Side-chain swaps in a nanobody against a glutamyl-tRNA reductase dimerisation domain protein

The target was the tetrapyrrole biosynthesis glutamyl-tRNA reductase dimerisation domain-containing protein from Haloferacaceae.

Target sequence: MTDLSPDVHAVLTQLLDEAREHVRAGDSETAYELVETGETVTKNKVPAGELKARLLHGWAELPSLVEHDPAVATEYLQSMQRLLDEQSG

Starting nanobody, numbered sequentially rather than by an antibody scheme: EVQLVESGGGLVQAGESLRLSCAASGSISSSAIYGWYRQPPGKQREGVAAILLFNITVYAESVKGRFAISKANAKNTVYLQMNSLRPEDTAVYYCKVIQSRSGYWGQGTQVTVSS

The two are predicted to dock like this:
Amino acid sequence: MTDLSPDVHAVLTQLLDEAREHVRAGDSETAYELVETGETVTKNKVPAGELKARLLHGWAELPSLVEHDPAVATEYLQSMQRLLDEQSG
Amino acid sequence: EVQLVESGGGLVQAGESLRLSCAASGSISSSAIYGWYRQPPGKQREGVAAILLFNITVYAESVKGRFAISKANAKNTVYLQMNSLRPEDTAVYYCKVIQSRSGYWGQGTQVTVSS
Repeated sequence: MTDLSPDVHAVLTQLLDEAREHVRAGDSETAYELVETGETVTKNKVPAGELKARLLHGWAELPSLVEHDPAVATEYLQSMQRLLDEQSG
Repeated sequence: EVQLVESGGGLVQAGESLRLSCAASGSISSSAIYGWYRQPPGKQREGVAAILLFNITVYAESVKGRFAISKANAKNTVYLQMNSLRPEDTAVYYCKVIQSRSGYWGQGTQVTVSS
């Protein structure tokens, strides 16, 4: 069980969902903005540990995936959501 | 549909402050993300600040400690308090609202900081 605050969990969920929606819509610029925001929230608000490290890795990989492989990017965002839910619940 | 109206821009001297406002109207989700962006002369638009659920805020490194984003929930209005302004803060400032499948931009407000 992680000690991730429910508010931070909800914000990260929102960012992952919005990023996925904008990738699907072909709005890569908004997707990049959301990914950058997610990385910053993770750095500032997620406690040190495995969840933080894995989320930061995921955020760092996403810009290339959004640019080159949008379908893979949406799957990757979903896997990050599953990671977040598993670690918090 | 969402409409955004920015105000508060102008010409100021370095070291002075300005407060930008962004009034949002239309069908706005309670979970919408509000952000301020700026486009300096001859450069690409860049993120400045965002306010998320639970008033979680993020800032660009270049403005941390000088700018503050806030939201008046009852008014659907977001503010950007800009203190200790510098000539490099000169830009057109844009408000953006991001919600499911949509990003909405305001028309922008010019901020000019002279030395």

All structures and outcomes here were computed predictions, and none was confirmed by experiment.

The first design made the swap p.Ile98Asp in the binder's CDR3, where isoleucine lay against target His22, Thr30 and Leu34. The variant was predicted to bind far less tightly than the starting nanobody, which remained the incumbent. It could not be placed reliably on the target, probably because a charge was costly to bury in this largely nonpolar contact.

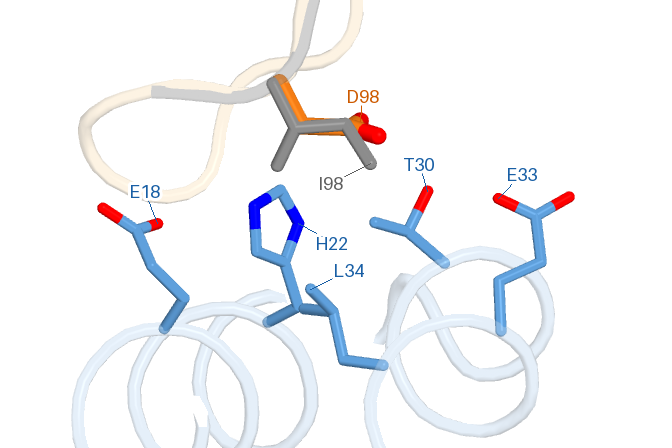
The p.Ile98Asp variant laid onto the earlier pose, with the old side chain gray, the new one orange, and target Glu18, His22, Thr30, Glu33 and Leu34 blue. Only one of the repeated predictions is pictured each time, with dashes for its possible hydrogen bonds; the discussion ignores those that don't recur across predictions.

In CDR2, p.Val58Met replaced a valine resting on target Thr40 and Val41. What it produced was much weaker predicted binding. No dependable complex emerged, suggesting that methionine, although hydrophobic, was too long for the space.

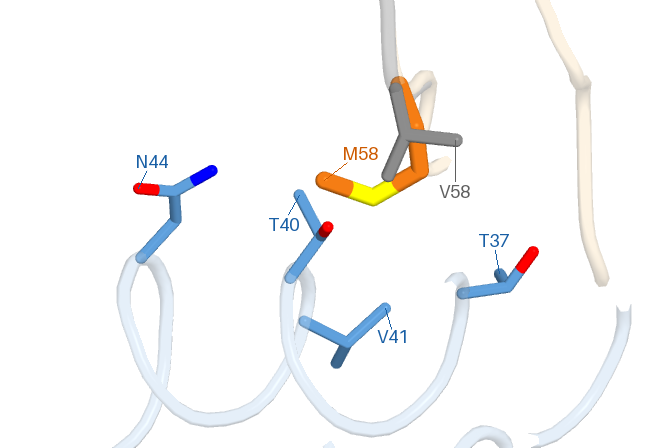
The p.Val58Met swap beside target Thr37, Thr40, Val41 and Asn44.

The swap p.Gly103Ala added a methyl group to a CDR3 residue that grazed target His22. Under it, modelled binding was far better, and this design became the incumbent. Alanine made only light contact with target His22, Asp27 and Thr30, so the gain may have come from restraining a flexible backbone.

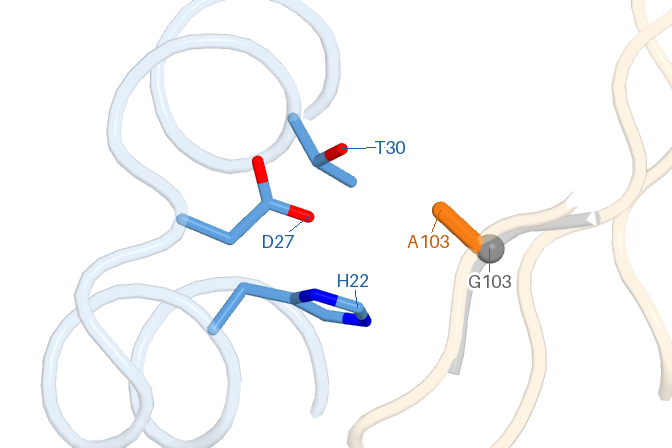
The p.Gly103Ala swap beside target His22, Asp27 and Thr30.

In CDR1, p.Ile33Tyr enlarged a residue that leaned on target Gln14. This variant was expected to bind far less tightly than the incumbent. Tyrosine reached target Leu15, Leu34 and Thr37, hydrogen bonding to the last, but CDR3 lost contacts with target Glu18, Glu21 and His22. The ring apparently made room for itself at that loop's expense.

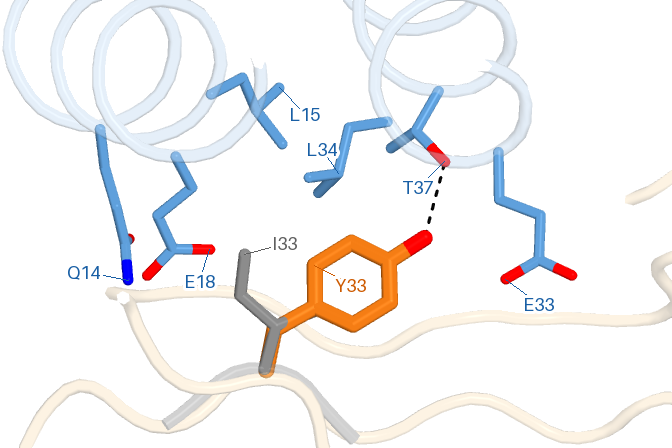
The p.Ile33Tyr swap among target Gln14, Leu15, Leu34 and Thr37.

The next design, p.Leu52Tyr, changed a CDR2 leucine seated among target Val11, Leu15 and Thr37. The result was much weaker computed binding. The nanobody had no trustworthy placement, plausibly because this hydrophobic patch could not accommodate a rigid ring with a polar tip.

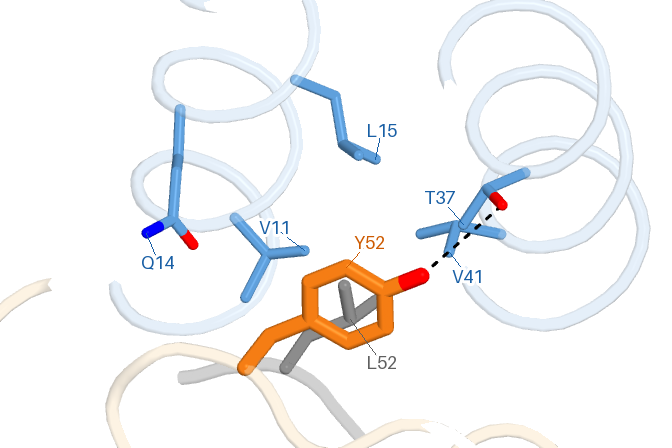
The p.Leu52Tyr swap among target Val11, Leu15, Thr37 and Val41.

With p.Phe54Ile, CDR2 gave up a ring that covered target Asp7, Ala10 and Val11. Predicted binding was far worse. Isoleucine kept only Asp7, and although binder Leu53 picked up Ala10, binder Ile56 lost target Val8. The ring's breadth seemed to matter beyond its hydrophobicity.

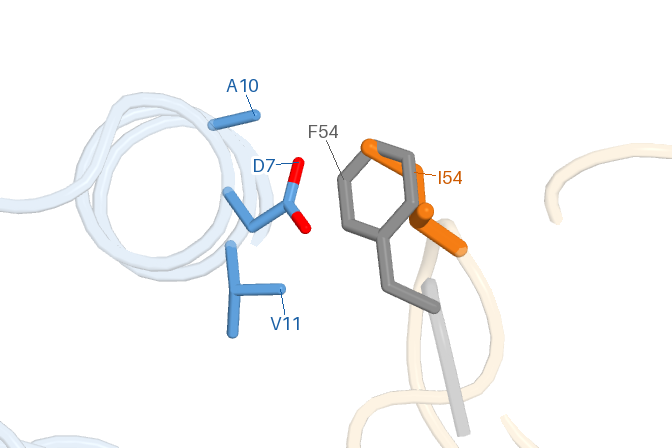
The p.Phe54Ile swap beside target Asp7, Ala10 and Val11.

The swap p.Leu52Val shortened the leucine that met target Val11, Leu15 and Thr37. The variant was predicted to bind less tightly than the incumbent. Valine reached only Val11, and binder Ile56 came away from target Val8 and Val11. A new backbone hydrogen bond between binder Leu53 and target Gln14 apparently could not repay the lost packing.

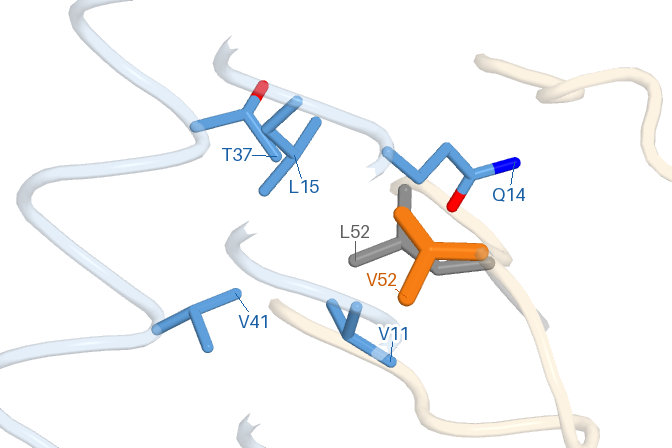
The p.Leu52Val swap among target Val11, Gln14, Leu15 and Thr37.

Further along CDR2, p.Ile56Asp replaced the isoleucine lying on target Val8 and Val11. It produced much weaker modelled binding. No reliable bound arrangement was found, probably because the valines offered a carboxylate nothing in exchange for the water it would shed.

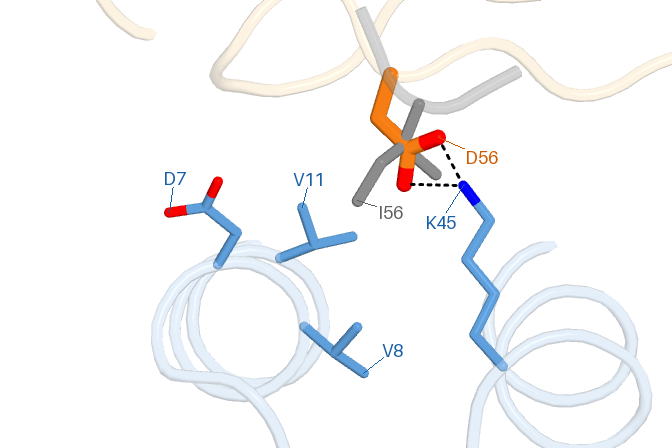
The p.Ile56Asp swap beside target Asp7, Val8, Val11 and Lys45.

The p.Ile33Val design trimmed a carbon from the side chain touching target Gln14. Under this swap, computed binding was worse. Valine still met Gln14, which gained a backbone hydrogen bond with binder Leu53, while binder Lys96 lost its packing against target Glu33. These contacts did not clearly explain the decline.

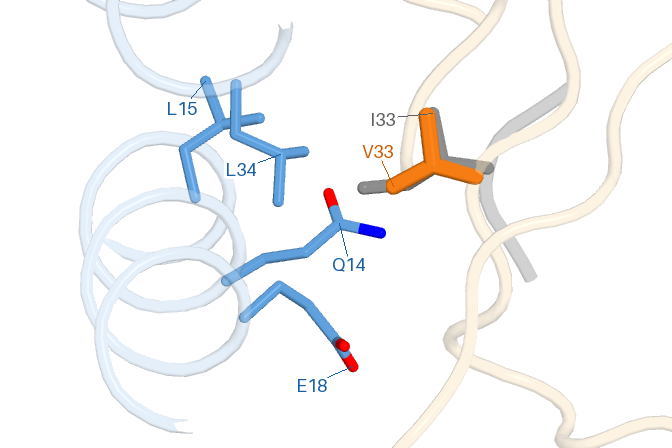
The p.Ile33Val swap among target Gln14, Leu15, Glu18 and Leu34.

Next, p.Leu52Phe put a nonpolar ring where leucine contacted target Val11, Leu15 and Thr37. The variant was expected to bind far less tightly than the incumbent. Phenylalanine kept those partners and added Val41, but target Glu33 lost a hydrogen bond from binder Tyr37 and packing from binder Lys96, and binder Leu53 slipped off target Gln14. Together with tyrosine and valine, this suggested a site sized for leucine.

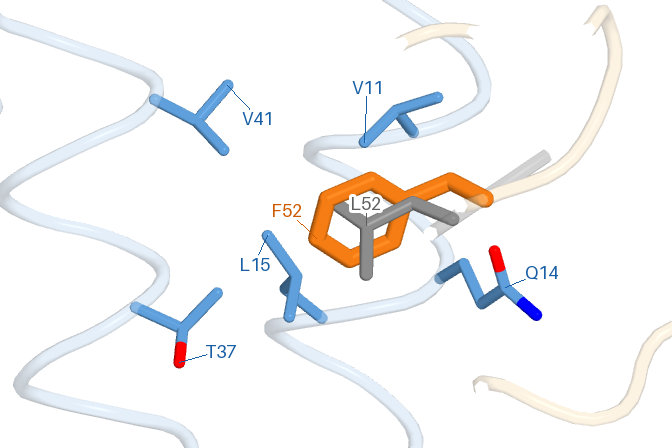
The p.Leu52Phe swap among target Val11, Leu15, Thr37 and Val41.

The swap p.Ile98Asn placed a neutral amide where isoleucine met target His22, Thr30 and Leu34. What followed was much weaker predicted binding. As with aspartate, no credible complex formed, which pointed to lost hydrophobic packing more than to charge alone.

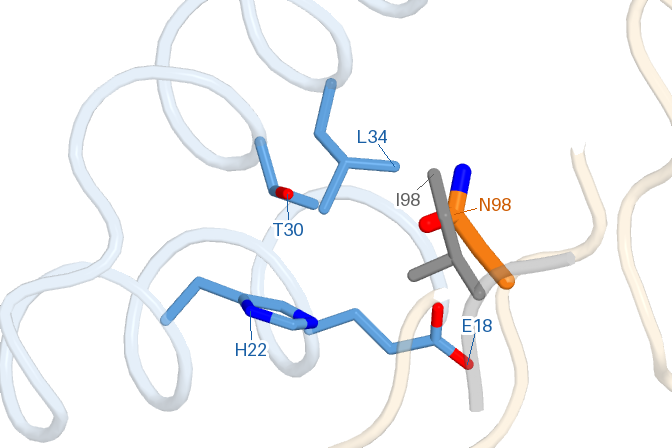
The p.Ile98Asn swap among target Glu18, His22, Thr30 and Leu34.

In CDR3, p.Ser100Gly removed the side chain of a residue with a backbone hydrogen bond to target Glu18. Modelled binding was better, and this design, retaining Ala103, became the incumbent. Glycine made backbone hydrogen bonds to both Glu18 and His22, although binder Leu53 and Ile98 lost their packing against target Gln14 and His22, respectively. Its flexibility probably let the backbone turn toward the histidine.

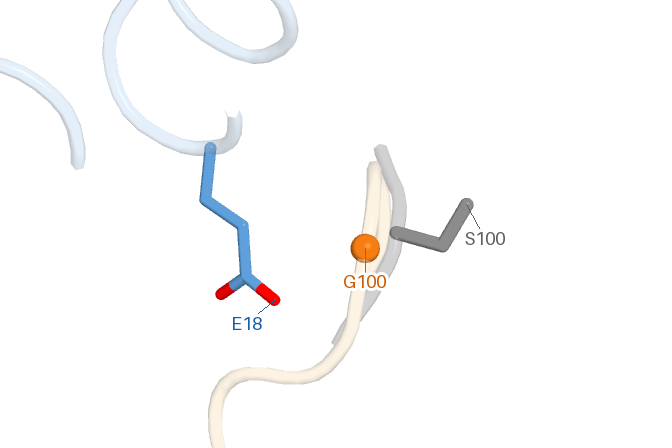
The p.Ser100Gly swap beside target Glu18.

The p.Ala103Lys design lengthened the residue that skimmed target His22, Asp27 and Thr30. It was predicted to bind about as well as the incumbent, so alanine stayed. Lysine lay against Asp27 and formed a salt bridge with it, but exposed ion pairs often gain little over contact with water. Either residue may have restrained the backbone more than glycine did.

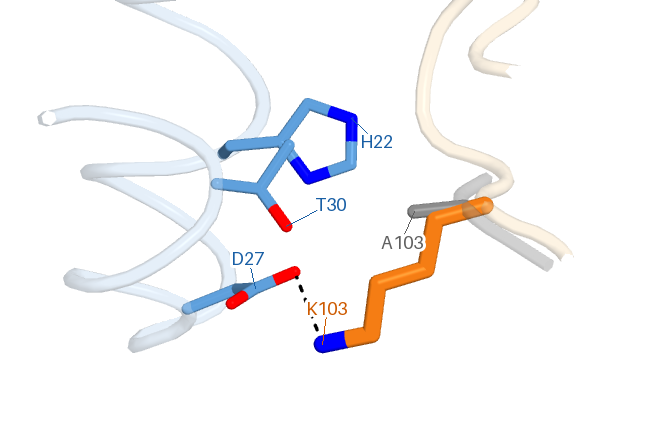
The p.Ala103Lys swap beside target His22, Asp27 and Thr30.

With p.Val58His, a ring replaced the valine that now rested on target Thr40. The swap produced much weaker computed binding. Histidine touched target Thr37 and Thr40, and contacts appeared elsewhere with target Gln14 and Glu18, but binder Phe54 lost target Val11. As with methionine, extra bulk may have disturbed the seating of CDR2.

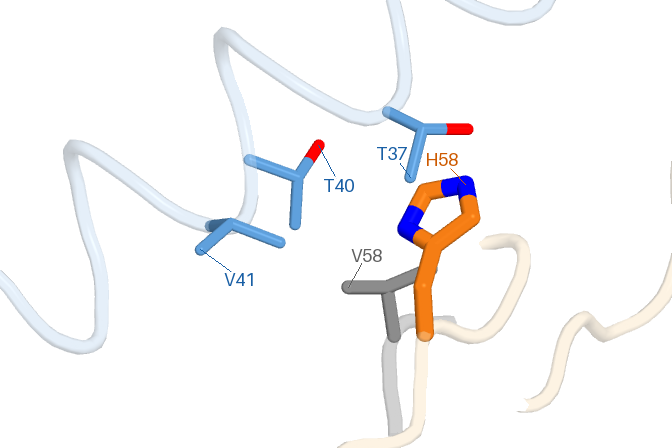
The p.Val58His swap beside target Thr37, Thr40 and Val41.

The swap p.Leu53Asn changed a CDR2 leucine that by now only brushed target Val11 and Gln14. Under it, predicted binding was better, and it joined Gly100 and Ala103 in a new incumbent. Asparagine stayed just as peripheral, and binder Tyr37 lost its hydrogen bond to target Glu33, so the contacts did not explain the gain. A polar residue may have suited this edge better.

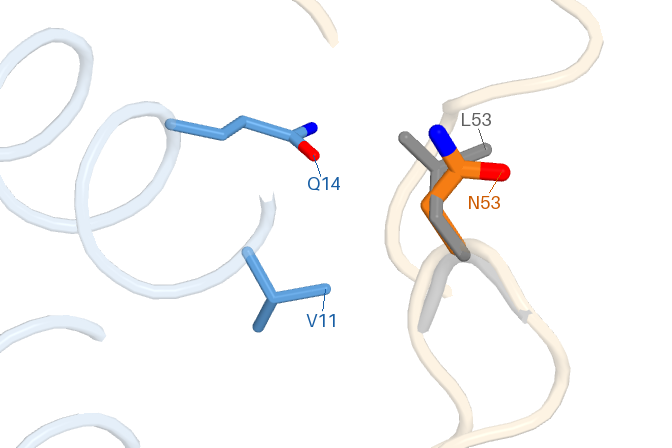
The p.Leu53Asn swap beside target Val11 and Gln14.

In CDR3, p.Arg101Lys exchanged the arginine lying against target Glu21. The variant was expected to bind about as well as the incumbent, and arginine was retained. Lysine made the same contact, suggesting that either long, positive side chain could serve.

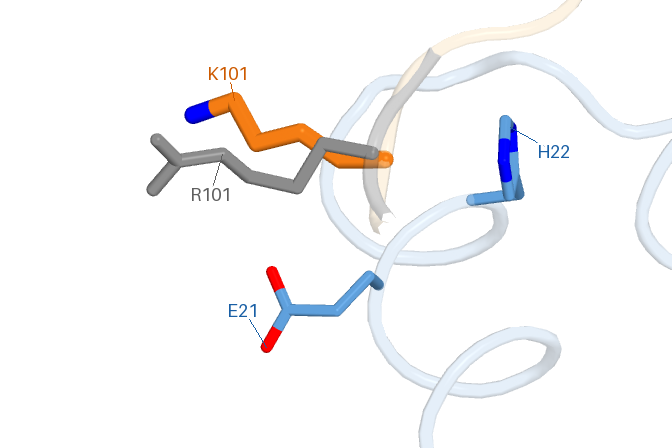
The p.Arg101Lys swap beside target Glu21 and His22.

The p.Ile98Val design shortened the isoleucine now resting on target Thr30 and Leu34. It left modelled binding essentially unaltered and was not carried forward. Valine held both contacts, probably because it preserved the branched, nonpolar surface that aspartate and asparagine lacked.

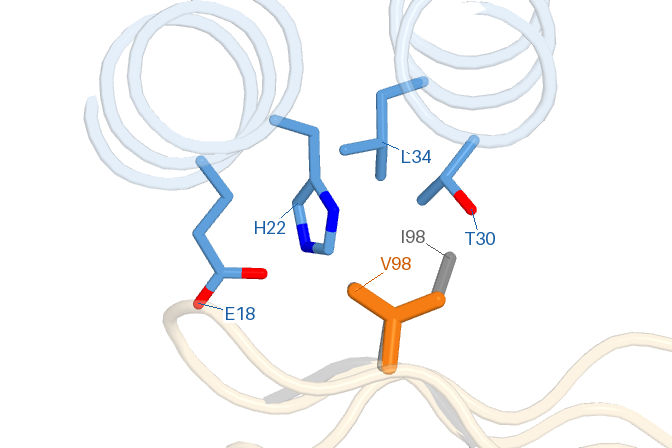
The p.Ile98Val swap among target Glu18, His22, Thr30 and Leu34.

The swap p.Asn53His replaced the asparagine at the fringe of target Val11 and Gln14. Predicted binding was largely unaffected, and the incumbent stood. Histidine made similarly faint contact, while binder Phe54 lost target Val11. The position seemed to accept polar residues of different shapes.

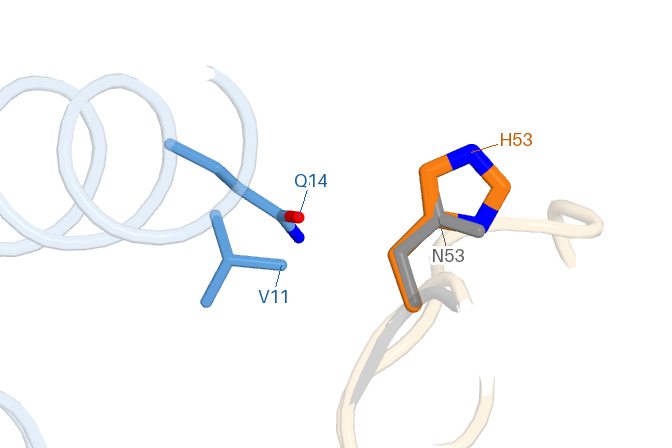
The p.Asn53His swap beside target Val11 and Gln14.

The best design overall was p.Leu53Asn/p.Ser100Gly/p.Gly103Ala, with a confidently modelled interface and far better predicted binding than the starting nanobody.

Final sequence: EVQLVESGGGLVQAGESLRLSCAASGSISSSAIYGWYRQPPGKQREGVAAILNFNITVYAESVKGRFAISKANAKNTVYLQMNSLRPEDTAVYYCKVIQGRSAYWGQGTQVTVSS

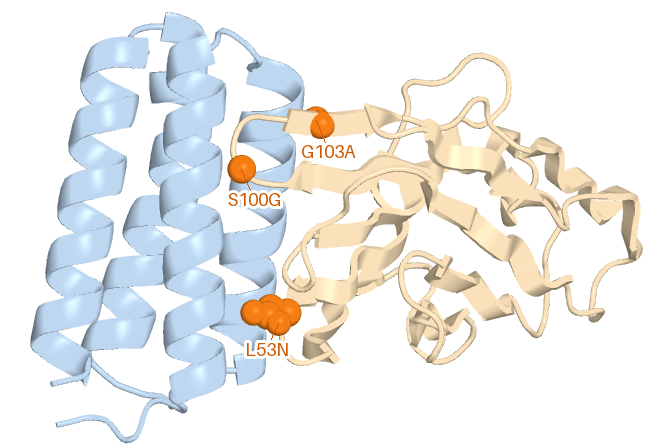
The final complex, with the target pale blue, the binder pale orange, and side chains that differ from the start as orange spheres.

Against this mostly helical site, the predictions favored closely fitted hydrophobic side chains. In the binder's CDR2, that meant Leu52 on target Val11, Leu15 and Thr37, the Phe54 ring across Asp7, Ala10 and Val11, Ile56 on Val8 and Val11, and a compact Val58 on Thr40 and Val41. Binder position 33 did best with isoleucine against target Gln14, while position 98 accepted isoleucine or valine against target Thr30 and Leu34.

Around that core, the predictions favored binder Gly100 for backbone hydrogen bonds to target Glu18 and His22, alanine or lysine over glycine at binder position 103, and asparagine or histidine at 53. Arginine and lysine served equally at 101. The final interface also paired binder Ser31 with target Gln14, binder Tyr37 and Lys96 with target Glu33, and binder Arg45 with target Glu29, though these positions were never varied. The predictions disfavored polar replacements at binder positions 56 and 98, extra bulk at 33, 52 and 58, and smaller side chains at 33, 52 and 54, even when such swaps brought new contacts.